# Substitutions in a minibinder against APOBEC-3G

The target is the DNA dC->dU-editing enzyme APOBEC-3G.

Target sequence: MAAREIVCYEVEHMHNGTWVPLHQHRGFILNKASNNPGFPEGRHGELCLLDLISFWKLDLAQCYRVTCFISWSPCFSCAEKVAEFLQENPHVNLRIFAARIYDYQQGYKKGLRRLDRAGASISVMKYSEFRHCWDTFVDHRGHPFQPWEGLDEHSQDLSGRLQAVLQGN

Starting binder: MSAELRKLRDELFKSRGDPAAFKAAAKKVIRAVADDDDDDEDDEEVRRLLFFLLLYYTMFMDPSDDDDDELDILYELVRRYQ

This is the structural model for those sequences.
Amino acid sequence: MAAREIVCYEVEHMHNGTWVPLHQHRGFILNKASNNPGFPEGRHGELCLLDLISFWKLDLAQCYRVTCFISWSPCFSCAEKVAEFLQENPHVNLRIFAARIYDYQQGYKKGLRRLDRAGASISVMKYSEFRHCWDTFVDHRGHPFQPWEGLDEHSQDLSGRLQAVLQGN
Amino acid sequence: MSAELRKLRDELFKSRGDPAAFKAAAKKVIRAVADDDDDDEDDEEVRRLLFFLLLYYTMFMDPSDDDDDELDILYELVRRYQ
Repeated sequence: MAAREIVCYEVEHMHNGTWVPLHQHRGFILNKASNNPGFPEGRHGELCLLDLISFWKLDLAQCYRVTCFISWSPCFSCAEKVAEFLQENPHVNLRIFAARIYDYQQGYKKGLRRLDRAGASISVMKYSEFRHCWDTFVDHRGHPFQPWEGLDEHSQDLSGRLQAVLQGN
Repeated sequence: MSAELRKLRDELFKSRGDPAAFKAAAKKVIRAVADDDDDDEDDEEVRRLLFFLLLYYTMFMDPSDDDDDELDILYELVRRYQ
């Protein structure tokens, strides 16, 4: 795995019926390449995020929502590990917004369905998510988000493809 | 961050609505940072610029096979400044 992945994440906790940001748990993660010490086969960004969540030692008596914005949807093996994590950690709710669907590996549809069954929210990034990532994670120097030509059409096409996958097509 | 790099950054921001112009400007920024042997990995402005580029290329654009060399360099630069 030499894929170039980025995961932007933010965490909220439930307080009196409202999701409240935990700003100390906001940031980004790059995948670990196979040349990293301790990771001879590399490690996907999704799994690095799970490691980070475990490191935070979240309070099991509270509910948390982790929102992650990822460049590629999870592959099959990562999807299974994330689904397993969610089943073992019911205090964590996960929302995944993917910029692109990783459809180059057999089993990717099965992996996405596994995540959906585990309760993860899986969506394709649209204008609002791209604008949010710009506003939140980019040193934009006061420049507003400027959508590119074709963004809405691309997002609609990918959303339709994802919906079909989740419905068994 | 050098005055030359600030100029390239400004050109990069101006090009955000034009994919071809953005890729050309991004290449200049990436090469300028990569060619600078003055290895100040704590330069916060450069770190933020590299992260902006990486996020834009990986999330906001649809990179082609022609972009692989630049993306590889950019990715390694972000790791170095992280």

Every structure and outcome here is a computed prediction, not a laboratory measurement.

## 1. Phe13 to Ala, Arg48 to Trp, Met59 to Val

Binder Phe13 lies against target Trp134, His140, Arg141 and His143. Binder Arg48 pairs with target Asp139, and binder Met59 nestles among target Ile6, Phe69 and Met125. Once this variant is adopted, the binder is predicted to bind about as before, and the starting design remains the parent sequence.

In a shifted pose, Ala13 keeps target Trp134, Trp48 finds target Cys8 and Phe137, and Val59 meets target Phe130 and His154. New contacts may offset those lost.

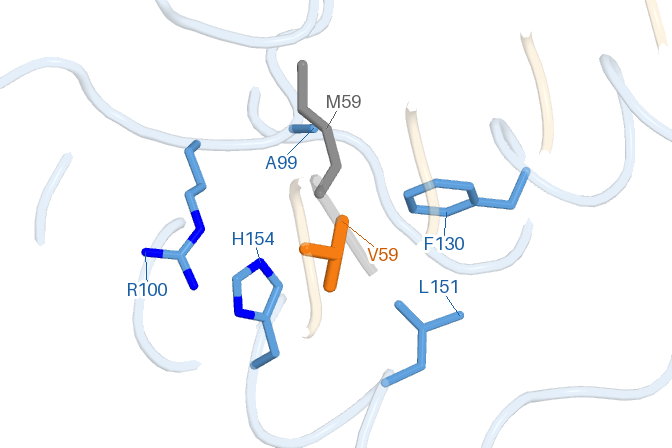
Met59 to Val near target Arg100, Phe130 and His154, with the old binder overlaid on the new pose (old side chain gray, new orange, target residues blue). The close-ups each come from a single predicted structure, whose polar contacts are dashed; the text follows the consensus of the predictions, so the two can differ.

## 2. Arg9 to Tyr, Phe13 to Arg, Asp72 to Asn, Val78 to Thr

Binder Arg9 and Phe13 touch target Arg141, while Asp72 pairs with target Arg4 and Val78 meets target Leu30. With these substitutions in place, the binder is predicted to underperform the parent sequence.

Tyr9 finds no steady partner, and the other three only graze the target. Lost packing is a plausible cause.

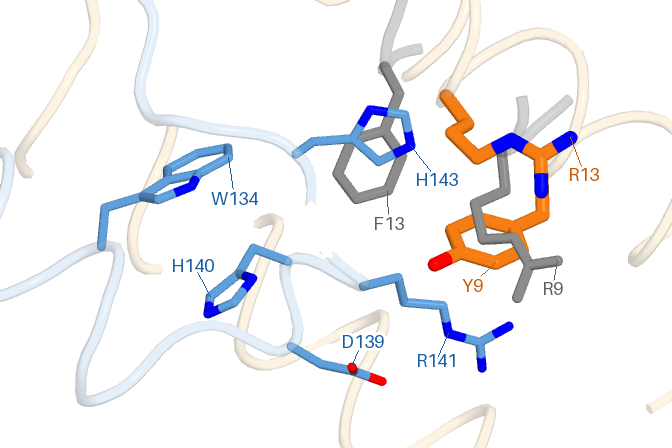
Phe13 to Arg and Arg9 to Tyr beside target Trp134, Arg141 and His143.

## 3. Leu54 to Ala, Asp68 to Arg, Tyr75 to Asn

Binder Leu54 and Tyr75 rest against target Leu30, Tyr75 hydrogen-bonds to target Asn31, and Asp68 pairs with target Arg4. With these substitutions, the modelled hold on the target loosens.

Ala54 and Asn75 make only glancing contacts, and Arg68 makes no steady one. Reduced nonpolar contact and the charge reversal may both contribute.

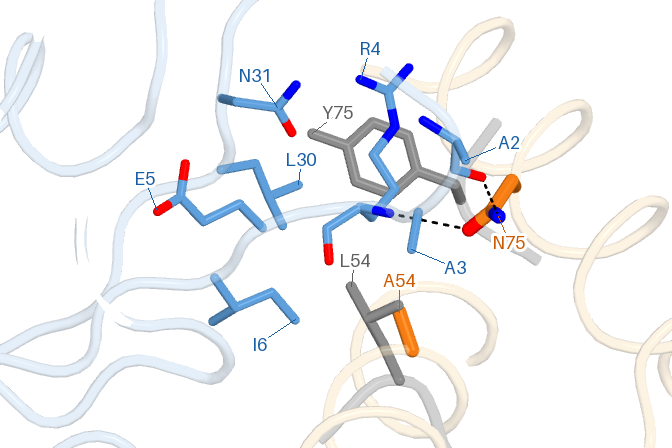
Tyr75 to Asn and Leu54 to Ala near target Arg4, Ile6 and Leu30.

## 4. Phe52 to His, Leu54 to Asp, Asp68 to Gln

Binder Phe52 covers target Trp134 and Val138, Leu54 meets target Leu30, and Asp68 pairs with target Arg4. When these substitutions are applied, binding is expected to weaken greatly.

No reliable pose emerges, so contacts cannot explain the loss. Placing aspartate against a nonpolar surface may be costly.

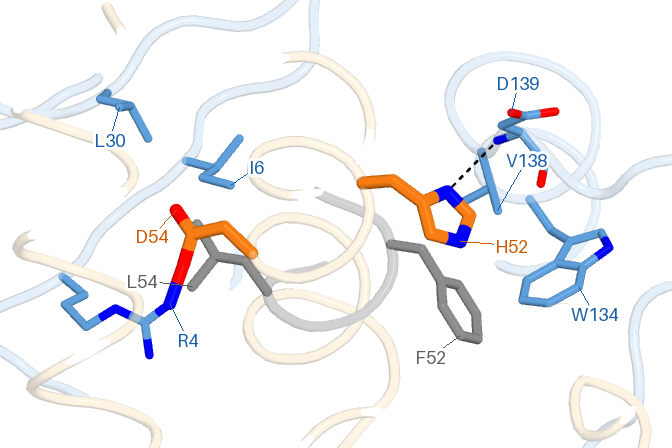
Phe52 to His and Leu54 to Asp with target Leu30, Trp134 and Val138.

## 5. Phe13 to Ala, Arg16 to His, Leu55 to Phe, Tyr75 to Glu

Binder Phe13 and Arg16 touch target Trp134, Leu55 meets target Val138, and Tyr75 bonds to target Asn31. Once this variant is adopted, the binder is predicted to bind more loosely.

Ala13 nearly disengages, although His16 bonds to the backbone of target Gln146, Phe55 reaches target Cys8 and Cys133, and Glu75 pairs with target Arg4. These gains apparently fail to cover the losses, which include the salt bridge to target Asp139.

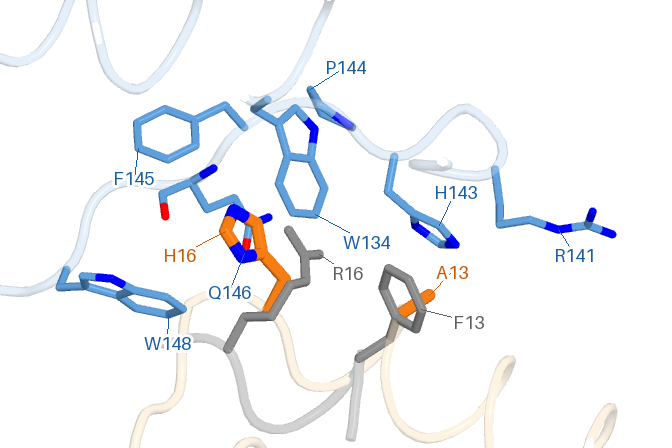
Arg16 to His and Phe13 to Ala near target Trp134, His143 and Gln146.

## 6. Arg16 to His, Phe52 to Asn, Met61 to Pro, Tyr75 to Ala

Binder Arg16 and Phe52 contact target Trp134, the Met61 backbone bonds to target Arg100, and Tyr75 engages target Arg4, Leu30 and Asn31. With these substitutions in place, the binder is predicted to outbind the parent sequence, and all four are carried forward.

The pose shifts. His16 meets target Trp134, His140 and His143, Asn52 hydrogen-bonds to the backbone of target Asp139, and Pro61 rests on target Phe130 and Trp148. These contacts may outweigh the near disengagement of Ala75, though no substitution can be credited alone.

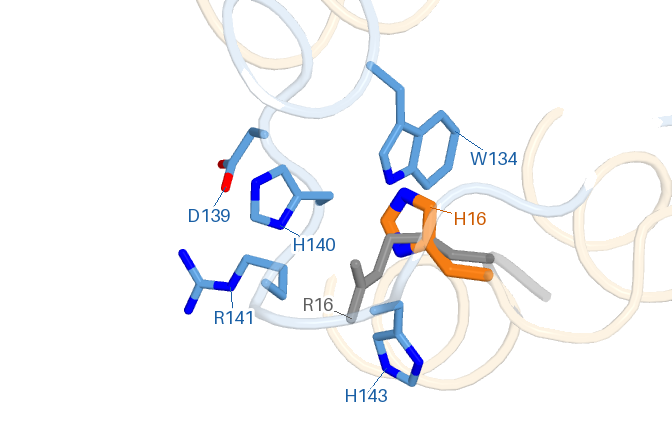
Arg16 to His near target Trp134, His140 and His143, with the old binder overlaid on the new pose.

## 7. Met59 to Phe, Asp72 to Asn, Arg79 to Glu

Binder Met59 contacts target Phe69, Ile70, Ser71 and Met125. Binder Asp72 pairs with target Arg4, and Arg79 touches target Ala33 and Asn35. With these substitutions, the predicted hold loosens.

In a shifted pose, Phe59 trades target Ile70 and Ser71 for Cys8, and Glu79 takes over the salt bridge to target Arg4. The rigid ring may fit less well than flexible methionine.

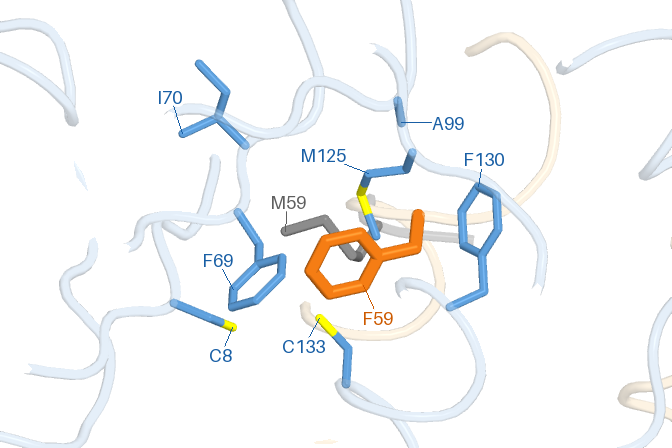
Met59 to Phe among target Cys8, Phe69 and Met125.

## 8. Phe60 to Leu, Asp72 to Asn, Arg79 to Glu

Binder Phe60 sits in a cluster including target Phe130, Trp134, Phe145 and Trp148, while binder Asp72 and Arg79 start as in variant 7. When these substitutions are applied, binding is expected to strengthen greatly, and this variant becomes the parent sequence.

The pose shifts again. Leu60 keeps target Trp148 and bonds through its backbone to target Arg100. Binder Glu79 pairs with target Arg4, which Asn72 only brushes. Since variant 7 shares the other two substitutions, the contrast points to positions 59 and 60, where smaller side chains may let the binder settle better.

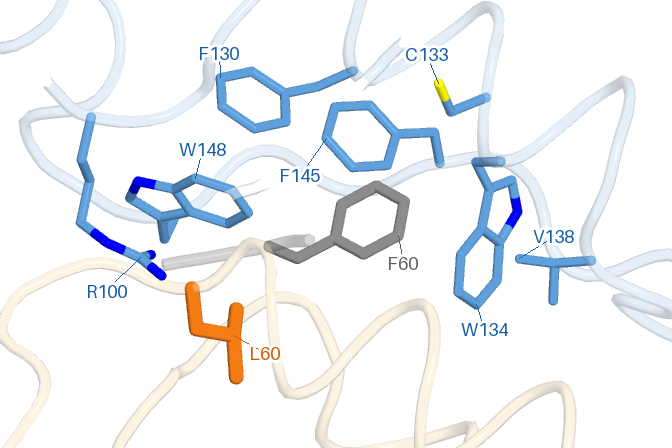
Phe60 to Leu near target Arg100, Trp134 and Trp148.

## 9. Arg9 to Met, Arg48 to Gln, Glu79 to Leu

Binder Arg9 lies near the like charge of target Arg141, while binder Arg48 and Glu79 pair with target Asp139 and Arg4, respectively. Once this variant is adopted, the binder is predicted to bind far more loosely.

Met9 only skims target Arg141. Binder Gln48 still touches target Asp139, and Leu79 target Leu30, but both salt bridges vanish, probably outweighing any relief from repulsion.

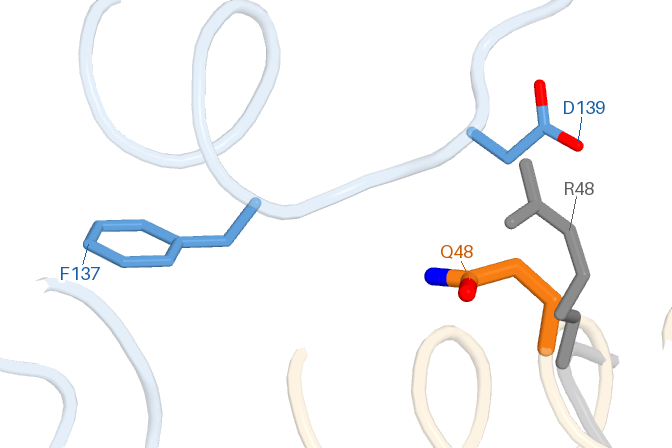
Arg48 to Gln beside target Phe137 and Asp139.

## 10. Met59 to Phe

Binder Met59 now contacts target Phe69, Met125 and Phe130. With phenylalanine in place, the binder is predicted to fall far short of the parent sequence.

The ring keeps those partners and adds target Ile70 and Ser71, while binder Tyr56 loses target Phe145. Its bulk may disturb neighboring packing: touching more residues need not mean a better fit.

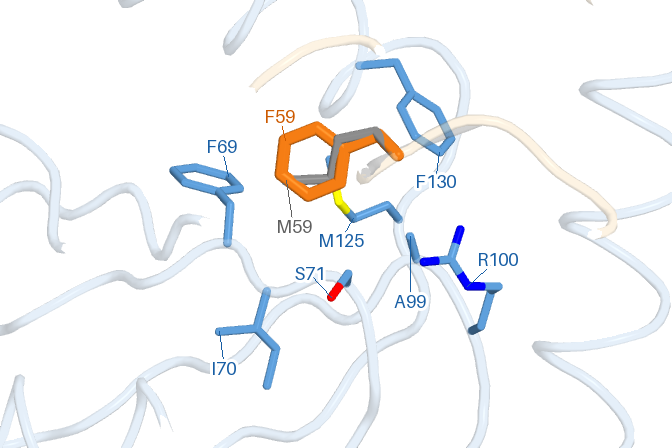
Met59 to Phe among target Phe69, Ser71, Met125 and Phe130.

## 11. Thr58 to Ser

Binder Thr58 touches target Glu5 and hydrogen-bonds to target Ser71 and Arg100. With serine, the predicted hold tightens, and the substitution joins the parent sequence.

Ser58 makes the same contacts, so they do not explain the gain. Dropping the methyl group may ease crowding while preserving the hydroxyl.

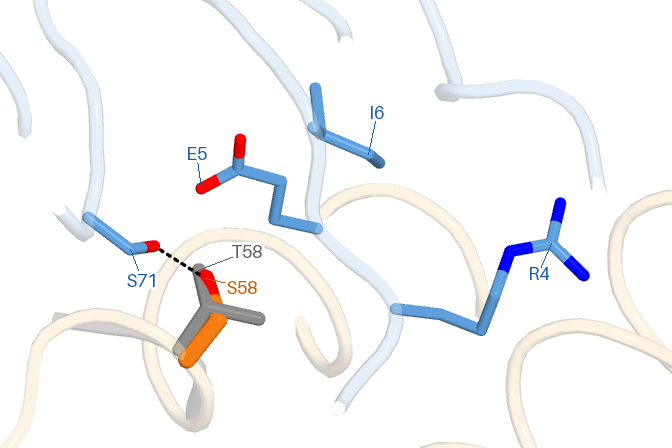
Thr58 to Ser beside target Glu5 and Ser71.

## 12. Leu60 to Lys, Pro61 to Gly, Pro63 to Ala, Val78 to Tyr

Binder Leu60 and Pro61 lean on target Trp148, Pro63 meets target Trp72 and Arg100, and Val78 grazes target Leu30. When these substitutions are applied, binding is expected to weaken greatly.

Ala63 keeps its partners and Tyr78 reaches target Phe28, but Lys60 and Gly61 abandon target Trp148. Lost packing and a floppier loop are plausible causes.

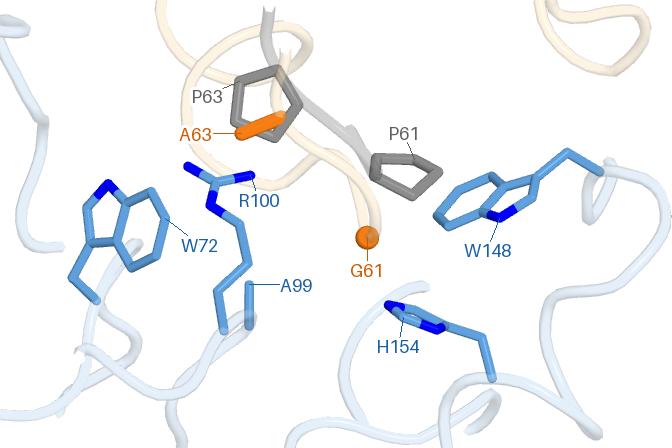
Pro63 to Ala and Pro61 to Gly near target Trp72, Trp148 and His154.

## 13. Lys14 to Glu

Binder Lys14 only brushes target His143 and Gln146. Once glutamate is adopted, the binder is predicted to bind about as before, and the parent sequence stands.

Glu14 is equally peripheral, which probably explains why reversing the charge matters little.

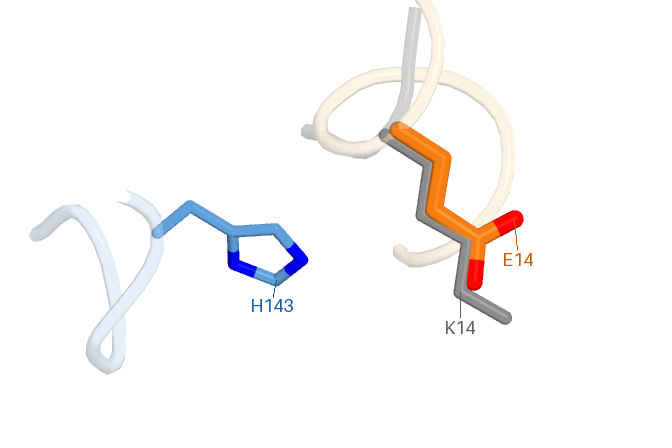
Lys14 to Glu near target His143.

## 14. Phe51 to Trp, Leu55 to Asp, Pro61 to Ser, Glu79 to Ala

Binder Phe51 and Leu55 together cover target Ile6, Cys8, Phe28 and Phe137. Binder Pro61 meets target Trp148, and Glu79 pairs with target Arg4. With these substitutions in place, the binder is predicted to underperform the parent sequence by a wide margin.

The pose is too uncertain to assign contacts. Burying Asp55 is one plausible penalty among several.

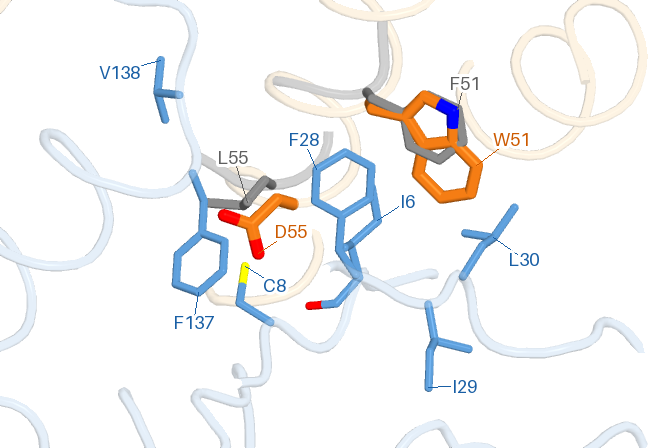
Phe51 to Trp and Leu55 to Asp, overlaid on the earlier design's pose, near target Ile6, Phe28 and Phe137.

## 15. Arg48 to Ala, Leu54 to Glu, Asp69 to Ser, Ala75 to Val

Binder Arg48 pairs with target Asp139, Leu54 meets target Ile6, and Ala75 touches target Arg4; binder Asp69 has no steady partner. With these substitutions, the modelled hold loosens sharply.

Ala48 loses the salt bridge, Glu54 lies against target Leu30, and neither Ser69 nor Val75 engages steadily. The lost pairing and a charge on nonpolar surface may share responsibility.

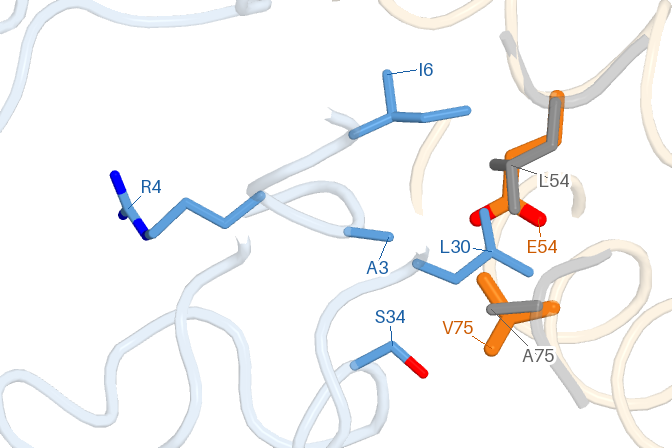
Leu54 to Glu and Ala75 to Val near target Arg4, Ile6 and Leu30.

## 16. His16 to Phe

Binder His16 contacts target Trp134 and Phe145 and hydrogen-bonds to the target backbone at Pro144 and Gln146. When this substitution is applied, binding is expected to weaken.

Phe16 still touches target Trp134 and Gln146 but cannot make those bonds, and binder Ser58 loses its bonds to target Ser71. Histidine's polar ring nitrogens probably matter here.

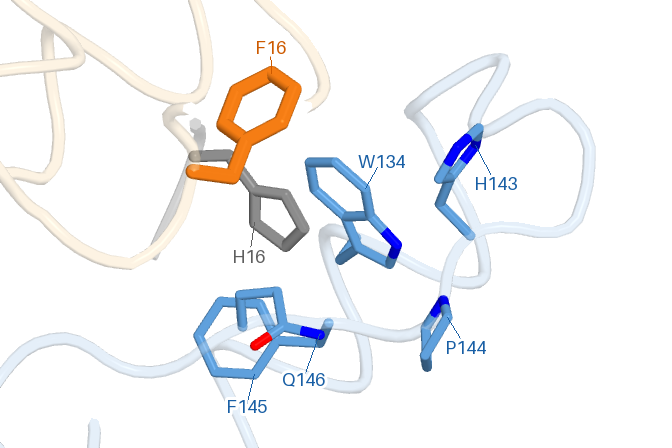
His16 to Phe near target Trp134, Pro144 and Gln146.

## The resulting design and the target's preferences

Variant 11 is the best overall, predicted to bind far better than the start, with a confidently modelled interface. It carries Arg16 to His, Phe52 to Asn, Thr58 to Ser, Phe60 to Leu, Met61 to Pro, Asp72 to Asn, Tyr75 to Ala and Arg79 to Glu.

Final binder: MSAELRKLRDELFKSHGDPAAFKAAAKKVIRAVADDDDDDEDDEEVRRLLFNLLLYYSMLPDPSDDDDDELNILAELVERYQ

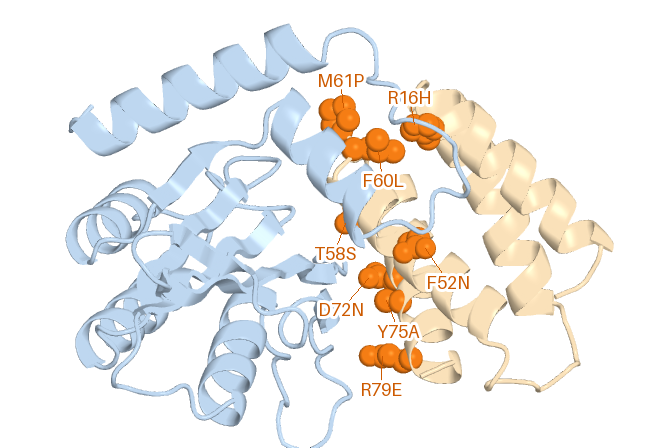
The final complex, with the target pale blue, the binder pale orange and side chains that differ from the start as orange spheres.

The predictions favor nonpolar binder residues at 51, 54 and 55 against the patch around target Ile6, and binder Leu60 and Pro61 against target Trp148. They also favor polar anchors: binder Arg48 and Asn52 at target Asp139, and binder Glu79 at target Arg4. These preferences come from combined substitutions, and one variant tolerates tryptophan at 48.

Single substitutions give firmer support for hydrogen-bonding histidine at binder position 16, small serine at 58 and flexible methionine at 59. The predictions disfavor phenylalanine at 16 or 59, along with variants that put acids at 54 or 55, remove both salt bridges, or strip the loop of its leucine and prolines.